# Side-chain substitutions in a minibinder for a VapC toxin

The starting design is a 66-residue helical minibinder that the model cannot place with confidence on its target, a VapC family toxin of a type II toxin-antitoxin system from Pyrococcus kukulkanii. Every structure and binding outcome here comes from prediction, not measurement.

Target sequence: MYDVNVFIYWLTSHPEFGKKAKMWIKRMERGGEYITSSLTLYEVAVIISGLVNKSLRDREFLEKTLTPLLEIQNLRIEPLLKQDFVNALSIAKKYKLDLEDSLHLSRGN

Starting binder sequence: ESLFERLLREARESGDTEAALEAMRQALDQLIREAGFKDEESRREAEEMAEIMLDMFEIILRRQQN

Here is the predicted structure of the unmutated complex.
Amino acid sequence: MYDVNVFIYWLTSHPEFGKKAKMWIKRMERGGEYITSSLTLYEVAVIISGLVNKSLRDREFLEKTLTPLLEIQNLRIEPLLKQDFVNALSIAKKYKLDLEDSLHLSRGN
Amino acid sequence: ESLFERLLREARESGDTEAALEAMRQALDQLIREAGFKDEESRREAEEMAEIMLDMFEIILRRQQN
Repeated sequence: MYDVNVFIYWLTSHPEFGKKAKMWIKRMERGGEYITSSLTLYEVAVIISGLVNKSLRDREFLEKTLTPLLEIQNLRIEPLLKQDFVNALSIAKKYKLDLEDSLHLSRGN
Repeated sequence: ESLFERLLREARESGDTEAALEAMRQALDQLIREAGFKDEESRREAEEMAEIMLDMFEIILRRQQN
């Protein structure tokens, strides 16, 4: 299972960690089979929506954010389980808290 | 095979994205009912989140159709 932060740093071209994240994505695309969950995609969308101040109901934003993830070669998206839906509610709450602290992502600590 | 996996597979085979979306909506509505939220605000928040999840699911399904 992949760290949500790798996808975030990659998609935002993070000034400190973006190159490392891009290398990891490229390594994944070179071979093998890799798996992430639909919950991971949801969490990525939630976090990026807060960073760029877009609504998760903005279809254009969702499509732009998800499309690069869906195009990653050798990456399979595992389905939602009942517990994943319950956990998604917790992610939304965590995101509000993490957004208040999200300057830590830009500070590298 | 989970219900979600079956719905994804059936959508790929049939090309009927709308049927898969409706089936997923029903499954999420059922999950909300089973969760047993005690107040209306919590239930409305869960319903809004289910709509976001359905939007994301639709994007995934339409990519798989193409």

Each candidate carries substitutions in the binder and is compared with the parent, the best design up to that point.

## F to Y at position 4 and R to H at position 63

F4 lies in the binder's first helix and R63 in its third. Without a reliable pose, neither has assignable contacts. The model finds that this pair helps binding, and the candidate becomes the parent. H63 rests against target L70 and E71, while Y4 grazes target L80. A compact ring may suit that partly nonpolar patch better than a long arginine, but either substitution could be responsible.

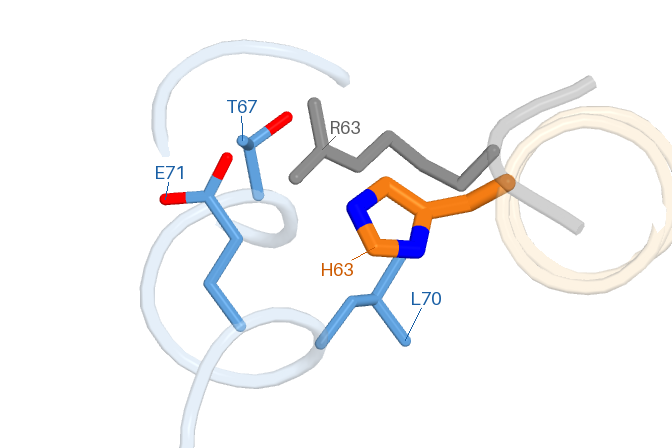
R to H at position 63 near target T67, L70 and E71, with the old side chain gray, the new one orange and target residues blue. The close-ups each come from a single predicted structure, whose polar contacts are dashed; a bond that most other predictions lack is treated as absent in the text.

## L to M at position 31 and F to V at position 37

L31, in the second helix, packs against target K82 and F85; F37, in a loop, brushes target L89. With both substitutions introduced, predicted affinity holds steady, and the parent stays. M31 keeps the same partners, as might be expected of a similar hydrophobe. V37 makes no lasting contact, but had little to lose.

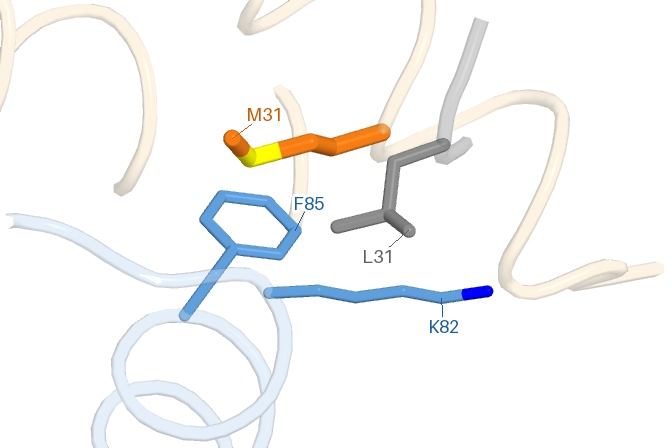
L to M at position 31, with target K82 and F85.

## A to L at position 35

A35, in the second helix, has no consistent contact with the target. The computed verdict is improved binding, and L35 is carried forward. Leucine reaches target F85 and V86, probably burying nonpolar surface that alanine is too short to cover. Binder E34 also gains a salt bridge to target K82, and binder I60 meets target L70.

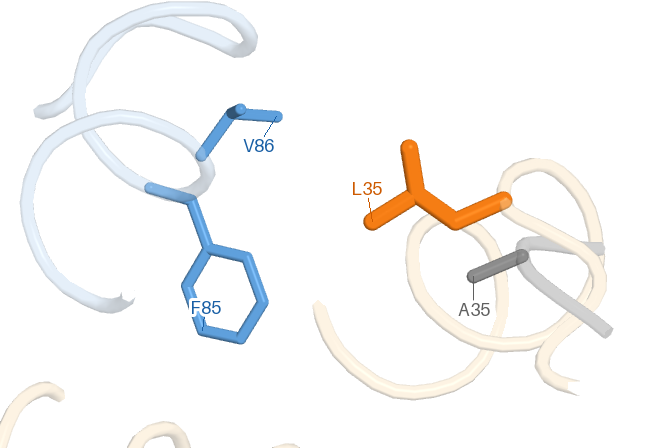
A to L at position 35, with target F85 and V86.

## Y to E at position 4 and I to E at position 59

Y4 now hydrogen-bonds to the backbone of target L80 and lies against L81 and K82. I59, in the third helix, contacts target R59, L62, E63 and L66. From what the model says, the pair likely diminishes binding greatly, and it is dropped. No dependable pose remains. Both substitutions put charge where bulky side chains packed, and E59 might also repel target E63, though their effects cannot be separated.

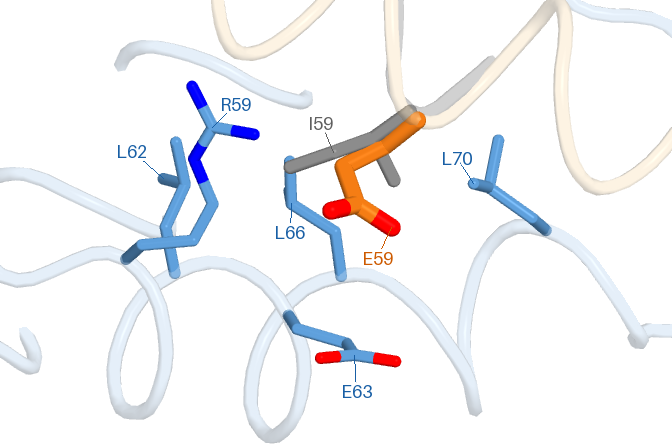
I to E at position 59, with target R59, L62, E63, L66 and L70.

## I to Y at position 52

I52, in the third helix, nestles against target Y42, L56 and R57. Following this substitution, predicted binding is sharply reduced, and the parent stays. The model no longer settles on a pose. The likeliest explanation is that a long, rigid ring does not fit a space suited to isoleucine.

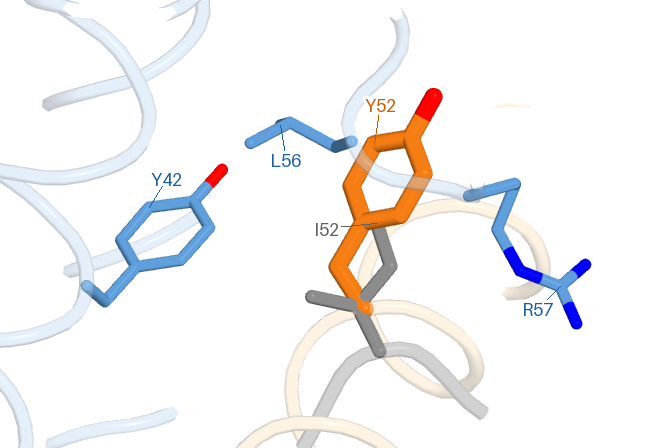
I to Y at position 52, with target Y42, L56 and R57.

## L to Q at position 31 and M to I at position 56

L31 touches target K82 and F85, while M56, in the third helix, lies among target L41, Y42, L62 and L66. In the model's evaluation the pair hurts binding, so it is set aside. Q31 loses F85, I56 loses L62, and binder Y4 gives up its hydrogen bond. Since methionine is tolerated at position 31, glutamine's polarity is a plausible cause; so is the shorter reach of branched isoleucine at 56.

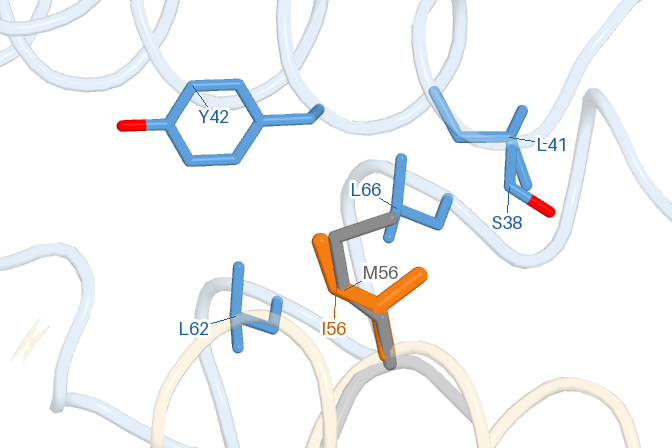
M to I at position 56, with target S38, L41, Y42, L62 and L66.

## E to D at position 5 and L to M at position 8

Both sit in the first helix, where E5 has no persistent target contact and L8 leans on target P79. With the pair introduced, predicted affinity rises substantially, and this candidate becomes the parent. D5 packs against target L81 and hydrogen-bonds to the backbone of K82, while M8 only skims P79 and L80. Binder R12 gains a hydrogen bond to the backbone of target I77, and binder M56 and F57 reach target S38 and L80, respectively. The shorter acid may help seat the helix, though neither substitution is tested alone.

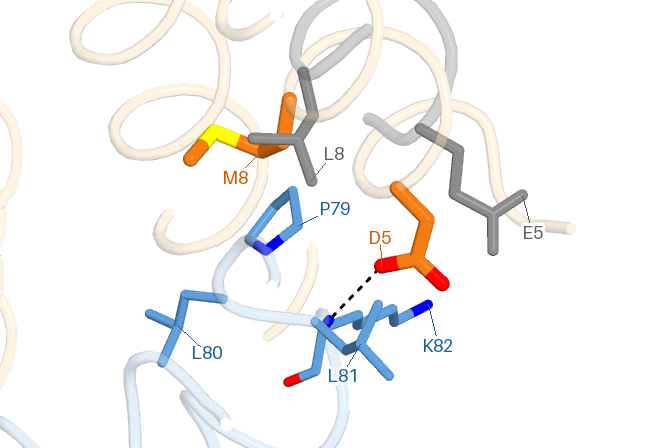
E to D at position 5 and L to M at position 8, with target P79, L80, L81 and K82.

## I to W at position 32 and M to W at position 56

I32, in the second helix, touches target F85, and M56 now contacts target S38, L41, Y42 and L66. The predicted verdict is severely reduced binding, and the parent stays. The binder cannot be placed reliably. Tryptophan is probably too bulky for one or both of these already occupied sites.

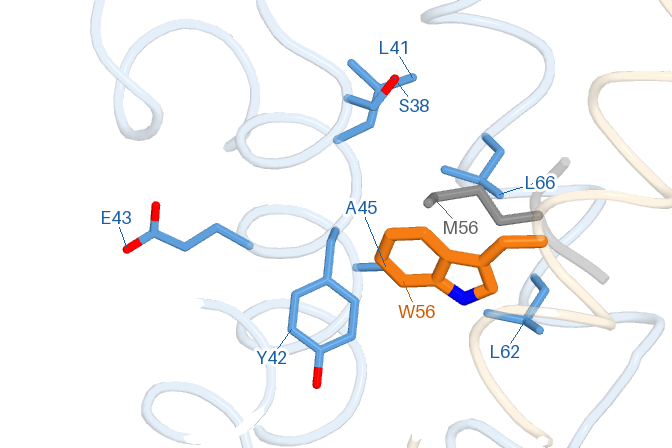
M to W at position 56, with target S38, L41, Y42, E43, A45, L62 and L66.

## A to F at position 46

A46, in the third helix, lightly touches target F85 and L89. According to the model, phenylalanine here likely weakens binding a great deal, and it is not kept. F46 does pack against both residues, but binder D5 and R12 lose their hydrogen bonds to the target backbone. The ring may act as a wedge, gaining local contact while displacing the first helix.

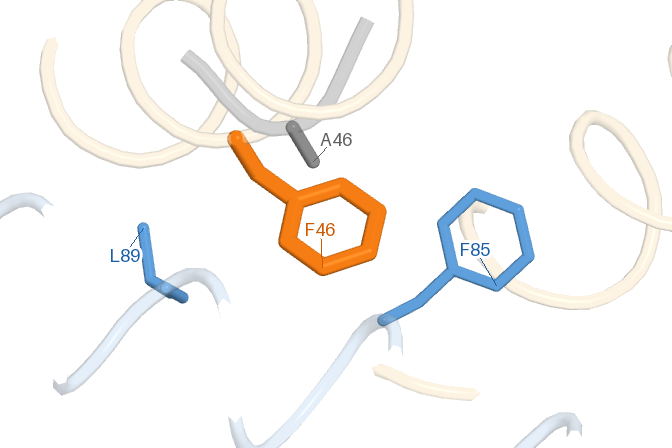
A to F at position 46, with target F85 and L89.

## R to I at position 12 and M to E at position 53

R12, in the first helix, bonds to the backbone of target I77 and rests on P79. M53, in the third, contacts target Y42 and L80. Following these substitutions, modelled binding is greatly reduced, and the parent stays. I12 retains P79, but its side chain cannot hydrogen-bond. E53 sits against target L80 and F85, where burying a charge is probably costly. Either could explain the decline.

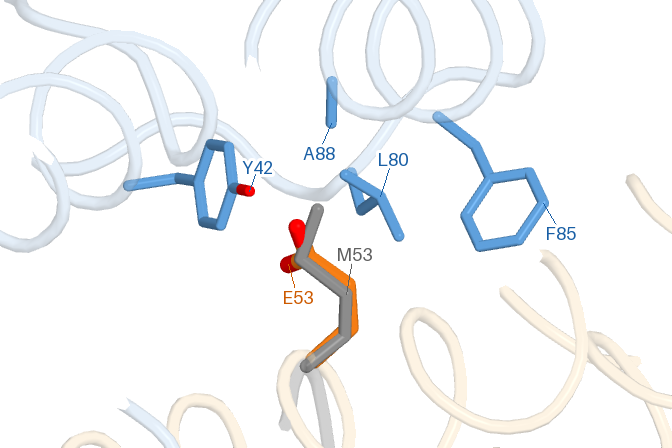
M to E at position 53, with target Y42, L80, F85 and A88.

## M to H at position 49 and I to H at position 59

In the third helix, M49 spans target Y42, F85, A88 and L89, and I59 meets target R59, L62 and E63. The model finds that the pair badly hurts binding, so it is discarded. H49 hydrogen-bonds to target Y42 and H59 to target T67, but they leave F85 and L62, respectively, and binder D5 and R12 lose their backbone bonds. The new polar contacts apparently fail to repay the disturbed packing.

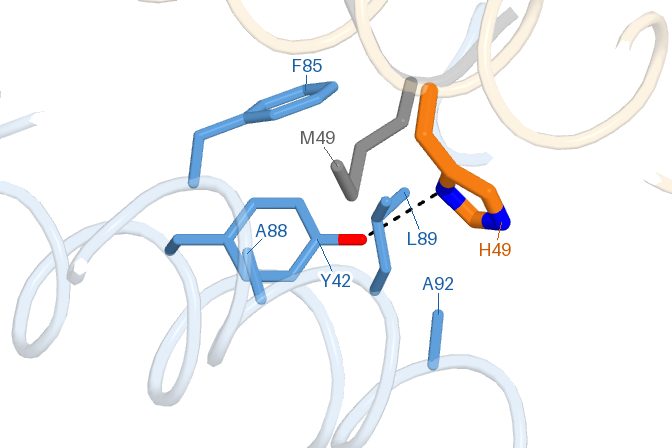
M to H at position 49, with target Y42, F85, A88, L89 and A92.

## A to K at position 50

A50, in the third helix, packs against target F85. With lysine introduced, computed affinity is about the same, and the parent stays. K50 only grazes F85, and its flexible chain may let the charge escape toward solvent. Binder E34 gains a salt bridge to target K82 while D5 loses its contacts, so losing those need not be costly in itself.

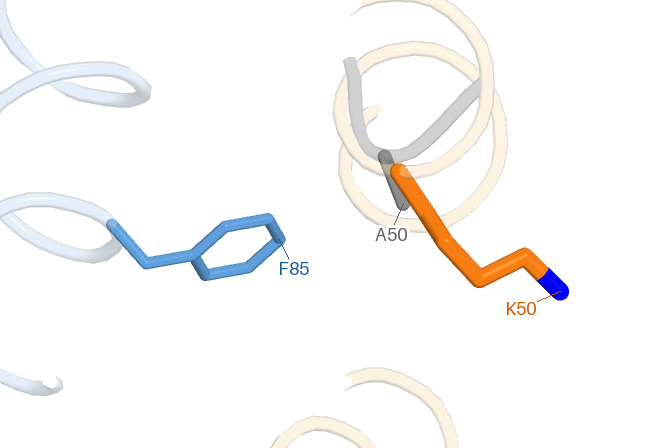
A to K at position 50, with target F85.

## M to A at position 49 and I to T at position 52

M49 covers target Y42, F85, A88 and L89, and I52 contacts target Y42, L56 and R57. The model's verdict is essentially unchanged binding, and the parent is retained. A49 makes only faint contact and T52 keeps just Y42, while binder A46 reaches target L89 and the backbone of binder E51 hydrogen-bonds to target R57. These gains may compensate. Both positions seem to accept smaller side chains more readily than rings.

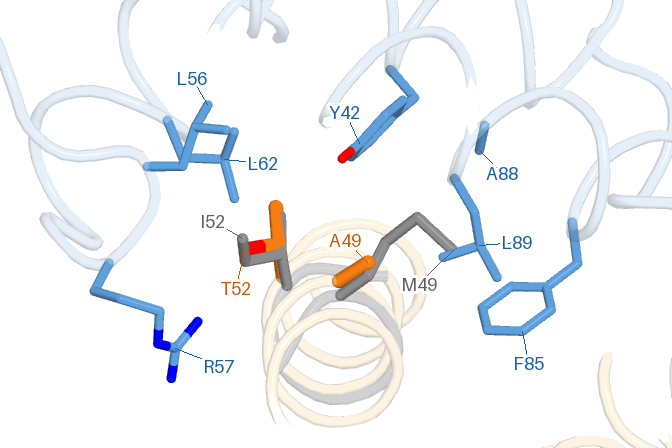
M to A at position 49 and I to T at position 52, with target Y42, L56, R57, L62, F85, A88 and L89.

## D to N at position 5 and A to F at position 50

D5 contacts target L81 and the backbone of K82, and A50 touches target F85. The model suggests that the pair likely diminishes binding markedly, and it is dropped. N5 scarcely reaches K82, F50 packs against F85, and binder Y4 and R12 lose their backbone bonds. Asparagine may be a poorer hydrogen-bond acceptor here, or the rigid ring may shift the binder where flexible lysine does not.

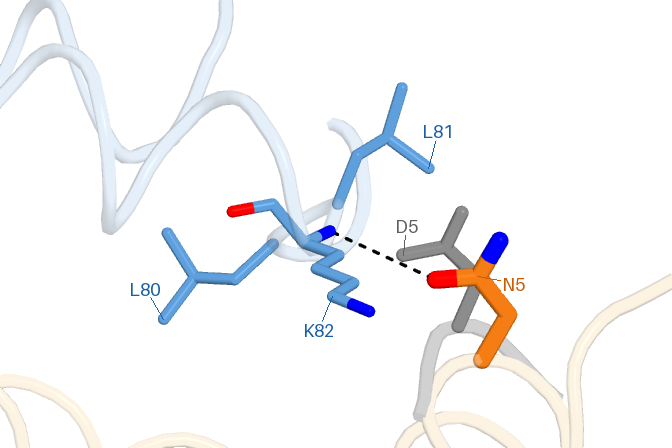
D to N at position 5, with target L80, L81 and K82.

## R to E at position 12 and E to P at position 34

R12 bonds to the backbone of target I77 and touches P79; E34, in the second helix, brushes target K82. Following these substitutions, predicted binding is much reduced, and the parent stays. E12 keeps P79 but cannot donate a hydrogen bond to a backbone carbonyl. P34 has no stable contact and may distort its helix, since neighbouring L35 loses target F85. Both are credible causes.

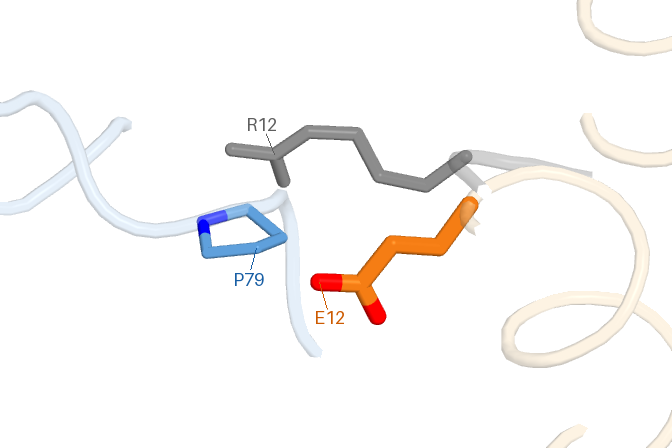
R to E at position 12, with target P79 and the old binder laid onto the new pose.

## L to F at position 3 and Y to L at position 4

L3, in the first helix, makes no regular target contact, while Y4 bonds to the backbone of target L80 and packs against L81 and K82. When evaluated by the model, the pair strongly hurts binding, and it is not kept. F3 also stays off the target, and L4 only brushes tyrosine's former partners. Losing the ring and its hydroxyl is the more likely cause, although it is not isolated.

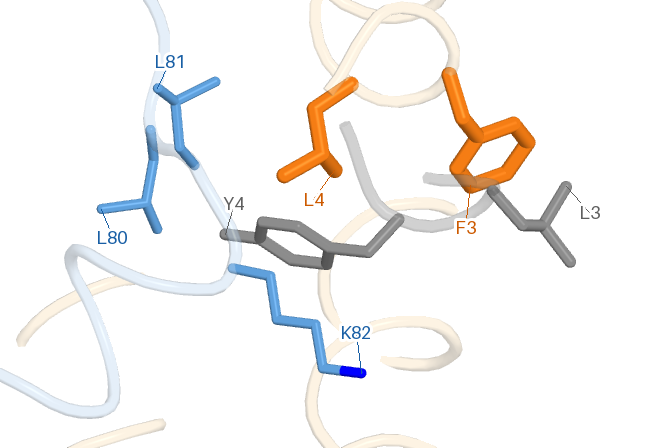
L to F at position 3 and Y to L at position 4, with target L80, L81 and K82 and the old binder laid onto the new pose.

## The resulting design

The best design carries Y4, D5, M8, L35 and H63. It has a confidently modelled interface and is predicted to bind far better than the starting design.

Final binder sequence: ESLYDRLMREARESGDTEAALEAMRQALDQLIRELGFKDEESRREAEEMAEIMLDMFEIILRHQQN

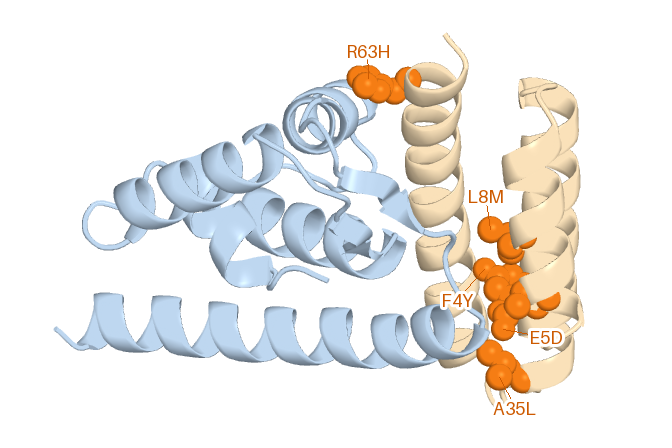
The final complex, with the target pale blue, the binder pale orange and side chains that differ from the start as orange spheres.

## What this target wants from a binder

The predictions favor a first helix that hydrogen-bonds to the target backbone from I77 to K82, using tyrosine at binder position 4, aspartate at 5 and arginine at 12. Every candidate replacing one of these fares much worse, though always alongside another substitution.

They also favor aliphatic cover for the helix bearing target F85, supplied by binder L28, L31, I32 and L35. Leucine at 35 is the only substitution shown to improve predicted binding alone.

In the third helix, medium-sized hydrophobes at 53, 56, 59 and 60 cover the surface around target L41, Y42, L62, L66, L70 and L80, with H63 beside target L70 and E71. At the edge, binder E48 pairs with target R57, and binder D55 and E58 with target R59, although these salt bridges are untested.

Binder positions 49 and 52 can shrink together, and 50 accepts lysine. The predictions argue clearly against phenylalanine at 46 and tyrosine at 52. Less directly, they discourage tryptophan at 32 or 56, polar or charged residues at 31, 53 or 59, and proline at 34. Added contact appears useful only when the rest of the binder can stay seated.